Side-chain changes in a minibinder against an AsnC family regulator

The target was an AsnC family transcriptional regulator from Halotalea alkalilenta.

Target sequence: MDRYDRRLLKTLQANARTSYAELGRIVGLSAPAVAERVARLEERGVIKGYRAEIDPARIGAPIECVILLTLPHRDNERIIAQLAKWPEITRCRRITGEACTLVEARLADAGELEALIDRLGRYGETRTSVVLSTPIDRELDLDHLAPDERP

Starting binder sequence: SLAEVMSQLIELAKQIHNKFKDDLLLKFVRNKDGTLDVVIGFGDQGEQTFNLLRDESQDKALERMREILARN

Predicted starting complex, target first:
């Protein structure tokens, strides 16, 4: 990944609707050269996809929580497959430490939180924290990884 | 109801977070035996655990949070 690729990625992180012509003006490449580089970044899996950023609080899900779920050794894969069907769960990660599974969820109210905790309790012990604020929420700064590279 | 108590605890947690710089610990713990606890800690004070499935303990948990919020 060179300096041009990094600048393209940084611009797309800020606004994924930036046209290839505008990207070319920003990074100093023709629109066809931008298209070729973006296609390669997508093909290599550096760009995983594009989607709108949606604020769940504005569409009825203001409660954000993080749940540490301790699952029994044997049914982890089966249980996680069941959790994937639950619409309030937005992320599920296997982590090191005493709790093996980190679950993130978005909920409309405390009643939904109570219900979620109760349903998870069928599988194992949970420890749930409600997110009070998110003072840092940003994409990885690509300049930090290779700040001195030049085309 | 339990949902109403949890709603009040969450609201008080937001108010404490906005008022103070000290760390608030508030977590809901579902144990293997089916109990649901809330663990509350603030600043350099020790943790307190309240069983949310009992009415008296619910009231004490809310009282603890209100006590924290009332500090200067």
């Amino acid at each position: 990944m060179d300096r041009y690729d990094r600048r393209l990625l940084k611009t797309l992180q800020a606004n994924a609707r930036t046209s290839y012509a505008e990207l070319g003006r920003i990074v100093g490449l023709s629109a066809p050269a931008v298209a070729e580089r973006v296609a390669r970044l997508e093909e290599r899996g550096v760009i995983k996809g594009y989607r709108a950023e949606i604020d769940p609080a504005r569409i009825g899900a203001p409660i954000e929580c993080v749940i540490l779920l301790t699952l029994p050794h044997r049914d982890n894969e089966r249980i996680i497959a069941q959790l994937a069907k639950w619409p309030e769960i937005t992320r599920c990660r296997r982590i090191t430490g005493e709790a093996c599974t980190l679950v993130e969820a978005r909920l409309a109210d405390a009643g939904e939180l109570e219900a979620l905790i109760d349903r998870l309790g069928r599988y194992g012990e949970t420890r749930t924290s409600v997110v009070l604020s998110t003072p840092i929420d940003r994409e990885l700064d690509l300049d930090h990884l290779a700040p001195d590279e030049r085309p | 109801s339990l949902a109403e108590v949890m709603s009040q605890l969450i609201e008080l947690a937001k108010q404490i977070h906005n008022k103070f710089k000290d760390d608030l610990l508030l977590k809901f713990v579902r144990n293997k035996d089916g109990t649901l606890d809330v663990v509350i800690g603030f600043g350099d004070q020790g943790e307190q655990t309240f069983n949310l499935l009992r009415d008296e303990s619910q009231d004490k948990a809310l009282e603890r949070m209100r006590e924290i919020l009332a500090r200067n």

All structures here were modeled, and every effect on binding is a prediction drawn from them, not a measurement.

The binder mutation Ala3→Leu lowered predicted affinity relative to the starting design, which remained the incumbent, or best design so far. Ala3, in the binder's first helix, had made a backbone hydrogen bond to target Glu114. Leucine packed against target Gly111 and Glu114, but that bond disappeared, as did the contact between binder Phe28 and target Ile117. The larger side chain may have shifted how the helix sat.

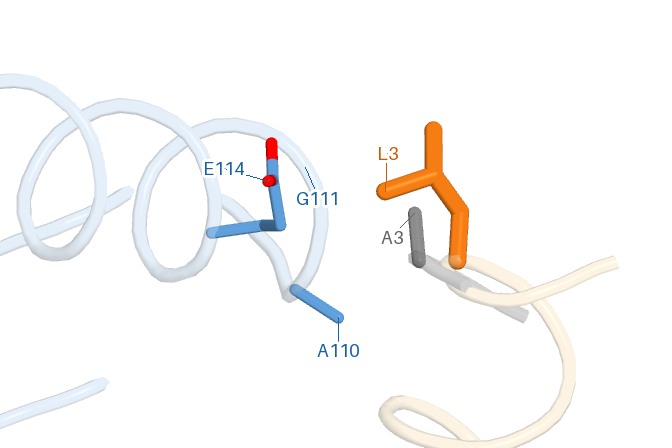
Ala3→Leu beside target Ala110, Gly111 and Glu114, with the old side chain gray, the new one orange and target residues blue. Each close-up shows one of several predicted models, with close polar atoms joined by dashes; the text counts only contacts that most of the models share.

Ala3→Tyr also ranked worse than the starting design. The ring lay against target Ala110 and Gly111, and again the backbone hydrogen bond to Glu114 was missing. The new packing apparently did not make up for its loss.

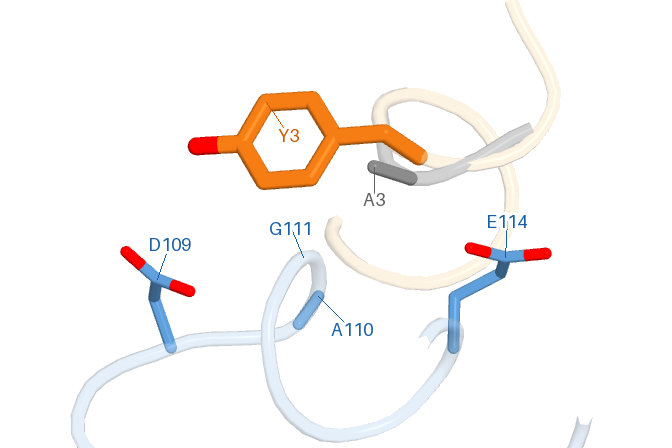
Ala3→Tyr with target Asp109, Ala110, Gly111 and Glu114.

With Asn31→Lys, predicted affinity rose, and this variant became the incumbent. Both side chains, on the binder's first strand, only grazed target Glu125. Binder Phe28 lost its packing on target Ile117, and binder Lys32 lost its backbone hydrogen bond to Glu125, so direct contacts did not explain the gain. Longer-range attraction between lysine and the glutamate was a possible cause.

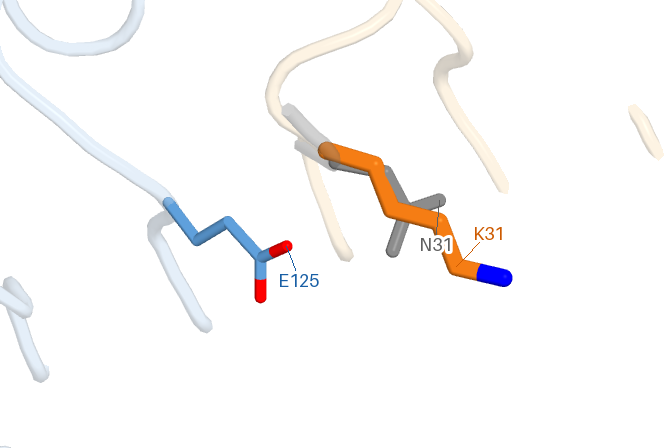
Asn31→Lys near target Glu125.

Leu26→Asp was strongly disfavored by the calculation. Leucine, on the same binder strand, had brushed target Thr128 and Ser129, while aspartate brushed only Ser129. So small a contact change hardly accounted for the result. Aspartate is charged and a poor strand former, and it may have unsettled the binder's own structure.

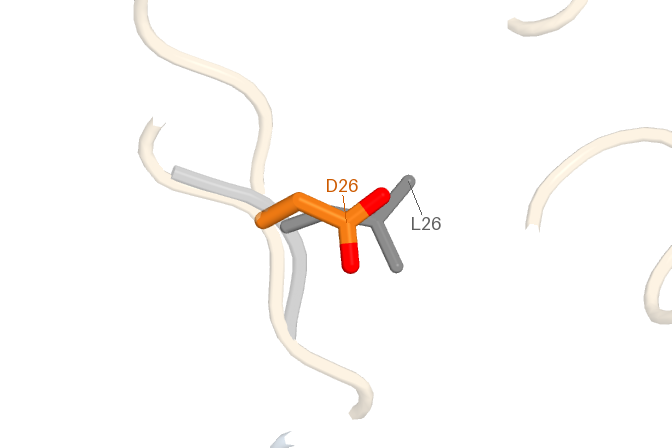
Leu26→Asp, with no target residue near enough to be drawn.

Lys14→Tyr was predicted to destabilize the complex. Lysine, in the first helix, had scarcely reached Leu132 in a target loop, whereas tyrosine packed against it. An aromatic ring beside leucine is chemically reasonable, and the contacts left the penalty unexplained.

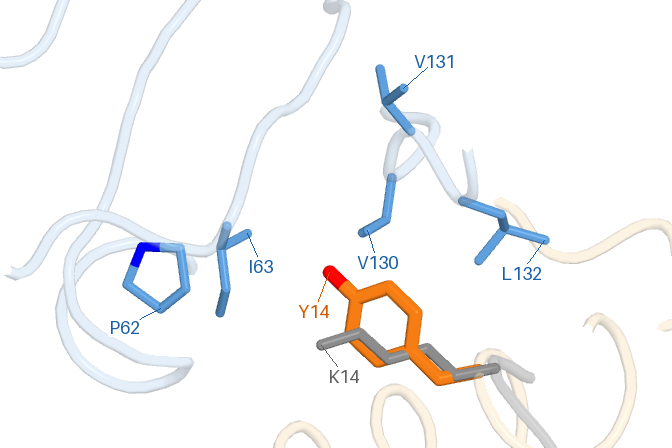
Lys14→Tyr with target Pro62, Ile63, Val130, Val131 and Leu132.

Ala3→Tyr, now made in the incumbent carrying Lys31, caused a large fall in predicted affinity. As before, tyrosine traded the backbone hydrogen bond to target Glu114 for packing on Ala110 and Gly111. The exchange was unfavorable in both backgrounds, although the contacts did not show why the penalty was larger here.

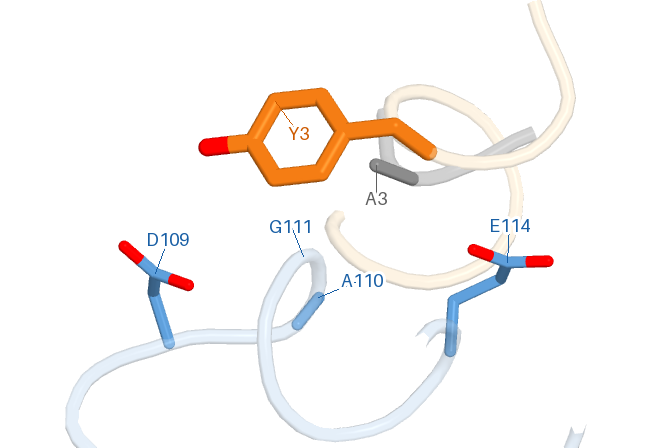
Ala3→Tyr in the Lys31 background, with target Asp109, Ala110, Gly111 and Glu114.

Predicted affinity decreased with Ala3→Arg. Arginine can pair with glutamate, but here it formed no salt bridge with target Glu114, packed on Gly111 instead, and gave up the backbone hydrogen bond. Aliphatic, aromatic and basic replacements had all lost this bond, suggesting that a small residue let the binder backbone approach the target helix.

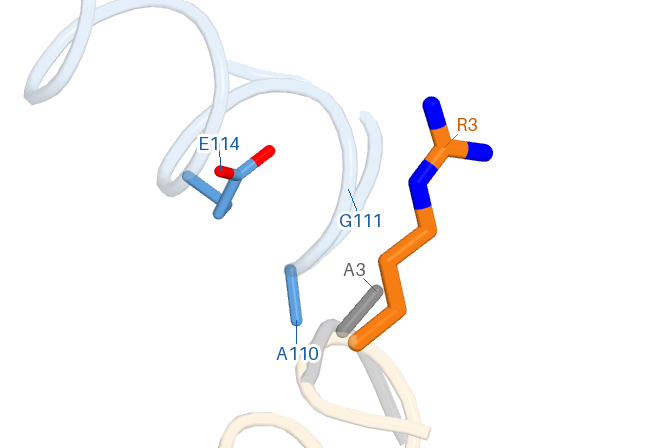
Ala3→Arg with target Ala110, Gly111 and Glu114.

Lys27→Glu was predicted to stabilize the complex and was carried forward with Lys31 as the new incumbent. Lysine on the binder's first strand had placed a positive charge close to Arg127 on a target strand. Glutamate packed against that arginine and formed a salt bridge with it. Turning repulsion into attraction was the likely source of the gain.

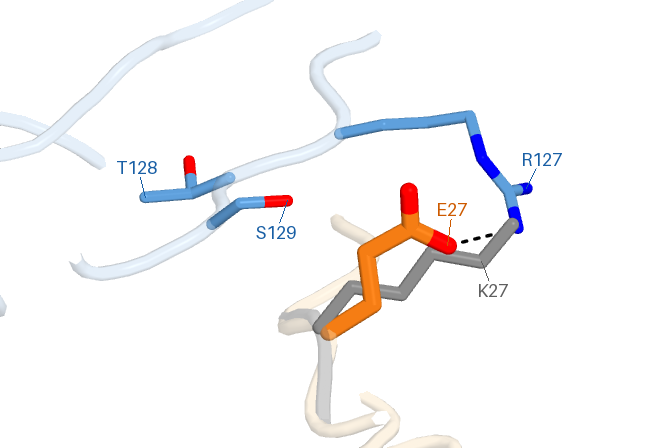
Lys27→Glu with target Arg127, Thr128 and Ser129.

The Lys31→Glu variant ranked worse, so lysine stayed. Where lysine had made only marginal contact with target Glu125, glutamate brought a like charge close to it. Together with the earlier asparagine comparison, this suggested that position 31 responded to charge, with positive preferred to neutral or negative.

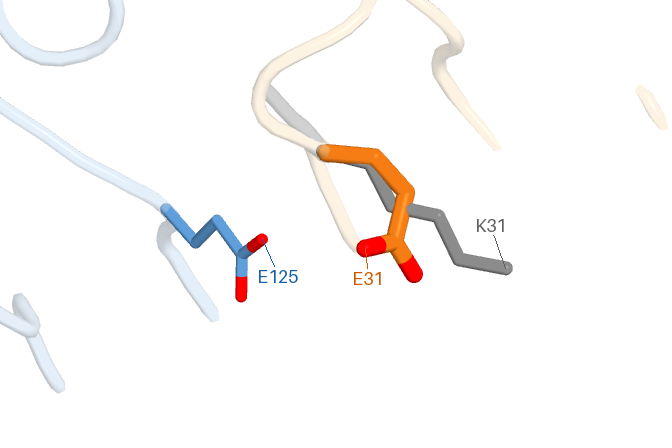
Lys31→Glu near target Glu125.

Leu2→Ile left predicted affinity essentially unchanged, and the incumbent was kept. Both residues packed against target Glu114 from the start of the binder's first helix. The two isomers are similarly hydrophobic, and this contact seemed indifferent to where the side chain branched.

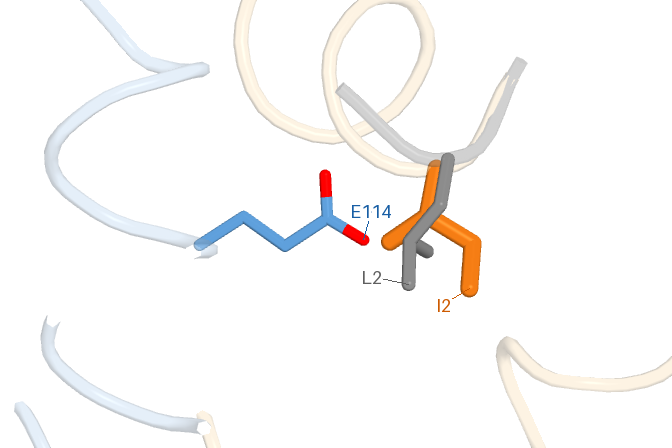
Leu2→Ile beside target Glu114.

Ser7→Ala ranked about level with the incumbent and was not adopted. Serine and alanine each made only glancing contact with target Ala110. The hydroxyl at this helix position therefore appeared to contribute little.

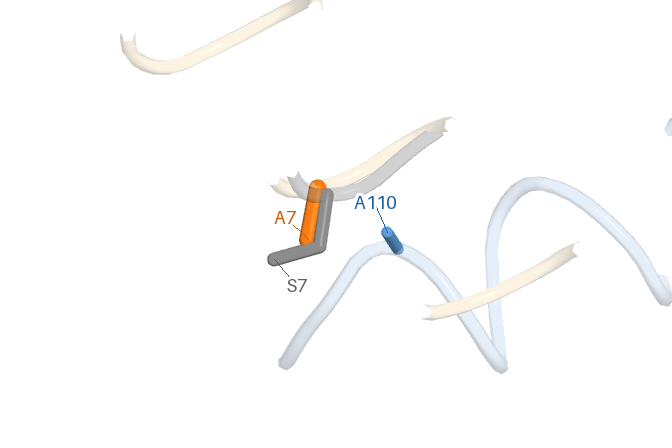
Ser7→Ala near target Ala110.

The calculation was nearly indifferent to Arg30→Lys, and arginine was retained. On the binder's first strand, Arg30 packed on target Ile117 and Gly121, formed a salt bridge with Asp118, and made a backbone-to-backbone hydrogen bond with Thr126. Lysine preserved all but the Gly121 contact. Either long, positively charged side chain evidently served.

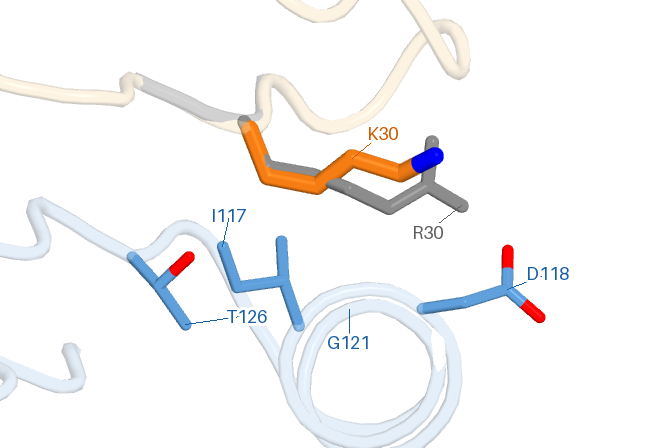
Arg30→Lys with target Ile117, Asp118, Gly121 and Thr126.

Asn18→Glu made no appreciable difference to predicted affinity and was not carried forward. Neither residue at this position in the first helix had a persistent contact with the target, so the added charge presumably had little to act on.

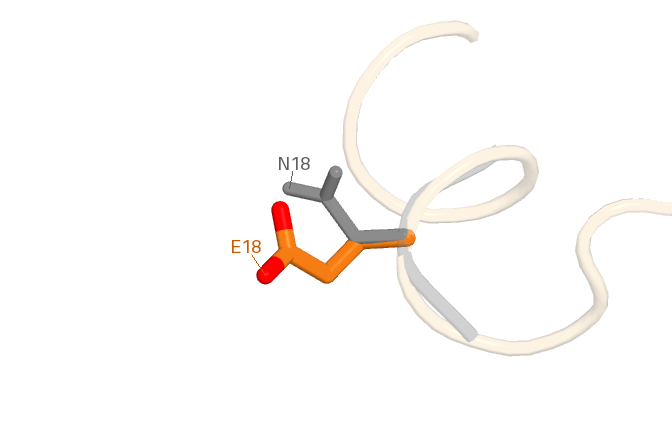
Asn18→Glu, with no target residue within drawing range.

For Ile10→Tyr, predicted affinity fell. Isoleucine in the first helix had packed on Val130 of a target strand. Tyrosine kept that contact and also reached target Ile63, but its bulk or its polar hydroxyl may have suited this nonpolar surface poorly. Touching more of the target did not ensure a better fit.

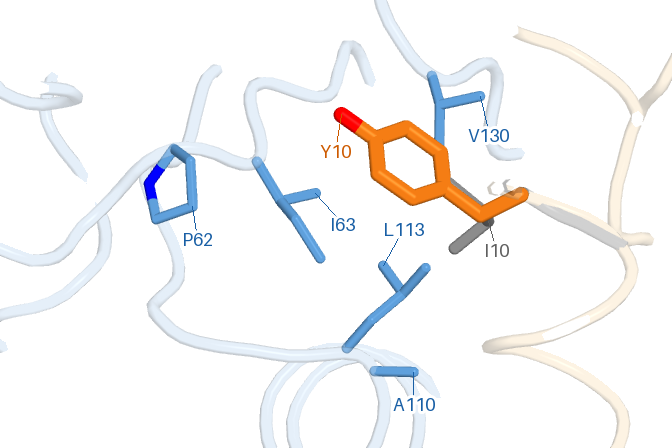
Ile10→Tyr with target Pro62, Ile63, Ala110, Leu113 and Val130.

Glu27→Arg was disfavored by the calculation. Arginine still packed against target Arg127, but the salt bridge gave way to a close approach of like charges. Both lysine and arginine had now ranked below glutamate, which pointed to charge, more than packing, as the deciding property here.

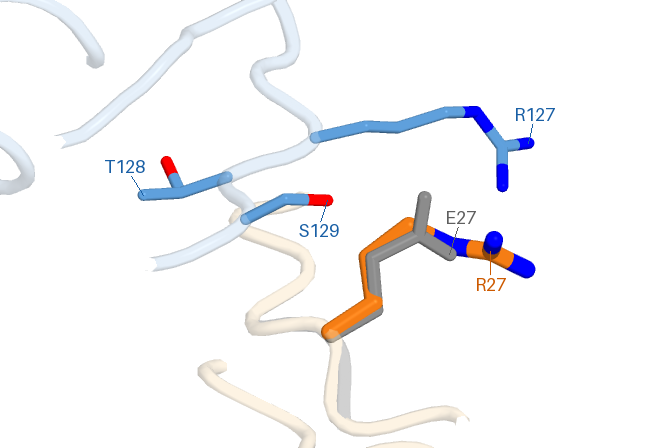
Glu27→Arg with target Arg127, Thr128 and Ser129.

Arg30→Trp decreased predicted affinity. Tryptophan maintained the packing on target Ile117 and Gly121 and the backbone hydrogen bond with Thr126, and binder Lys32 regained its backbone hydrogen bond to target Glu125. The salt bridge with Asp118 was gone, however, and its loss probably outweighed the recovered bond.

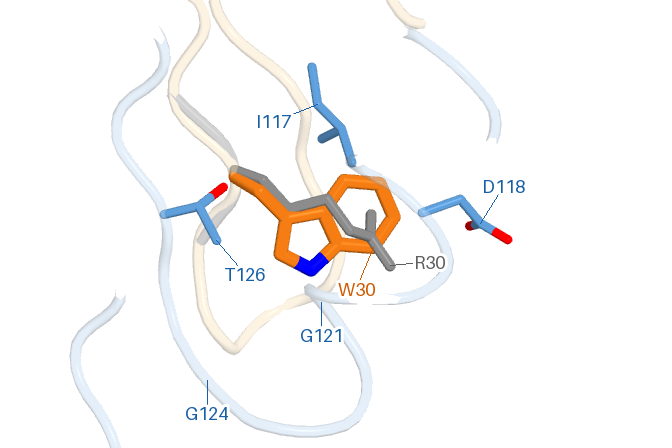
Arg30→Trp with target Ile117, Asp118, Gly121, Gly124 and Thr126.

Ile10→Thr ranked worse than the incumbent. Threonine still packed on target Val130, so the contact partner was unchanged. It is branched like isoleucine but smaller and more polar, and probably covered the valine less effectively. With the tyrosine result, this suggested a preference for a medium-sized, wholly nonpolar side chain.

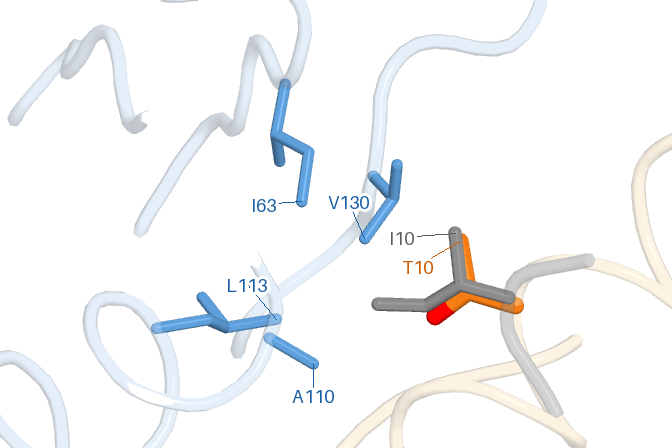
Ile10→Thr with target Ile63, Ala110, Leu113 and Val130.

Arg30→Phe was predicted to destabilize the complex. Like tryptophan, phenylalanine kept the contacts with target Ile117, Gly121 and Thr126, and binder Lys32 again recovered its bond to target Glu125, but the salt bridge with Asp118 was lost. Since lysine had been tolerated and neither aromatic residue was, positive charge appeared to be the important feature.

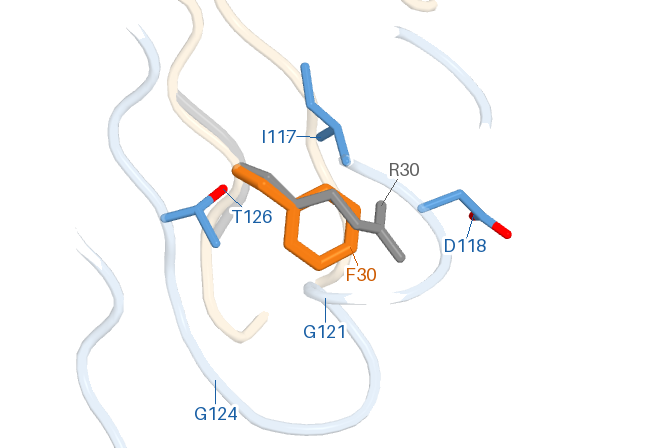
Arg30→Phe with target Ile117, Asp118, Gly121, Gly124 and Thr126.

The best design overall carried Lys27→Glu + Asn31→Lys. It ranked far better than the starting design, and its interface was predicted with confidence.

Final binder sequence: SLAEVMSQLIELAKQIHNKFKDDLLLEFVRKKDGTLDVVIGFGDQGEQTFNLLRDESQDKALERMREILARN

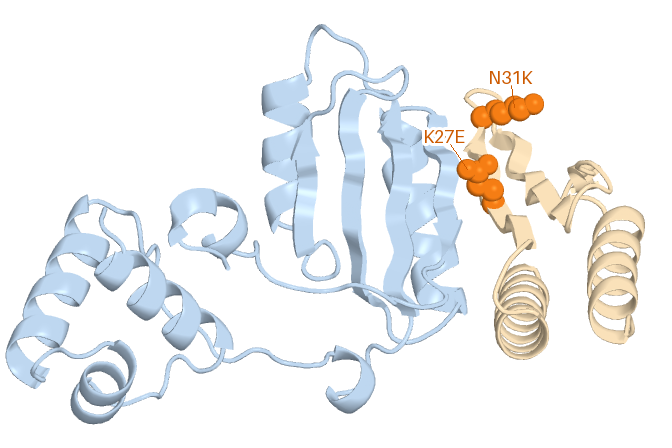
The whole final complex, with the target pale blue, the binder pale orange and the side chains that differ from the start as orange spheres.

Against this target, the predictions favored a binder strand paired with a target strand and matched to the charges around it. Binder Phe28 and Arg30 made backbone hydrogen bonds with target Thr128 and Thr126, respectively. In the final model, Phe28 also packed on target Leu113 and Ile117, Val29 on target Arg127, and Lys32 on target Glu125, though these three binder residues were never varied. The calculation preferred glutamate at position 27 opposite Arg127, arginine or lysine at 30 opposite Asp118, and lysine at 31 near Glu125.

Along the binder's first helix, the predictions favored a small residue, alanine, at position 3, where the backbone bonded to target Glu114, and isoleucine at 10 against target Val130. Leucine or isoleucine served at position 2, and the mutations tried at 7 and 18 mattered little. Binder Met6, against target Leu113 and Glu114, and binder His17, packed on target Leu132 and Ser133 and hydrogen-bonded to the latter, completed the interface but were untested.

The changes to avoid, by these predictions, were bulky residues at binder position 3, tyrosine or threonine at 10, tyrosine at 14, aspartate in place of Leu26, aromatic residues at 30, and charges at 27 or 31 that matched those of their target neighbors. Complementary charge was favored along the strand, whereas added bulk was disfavored wherever it was tried on the helix.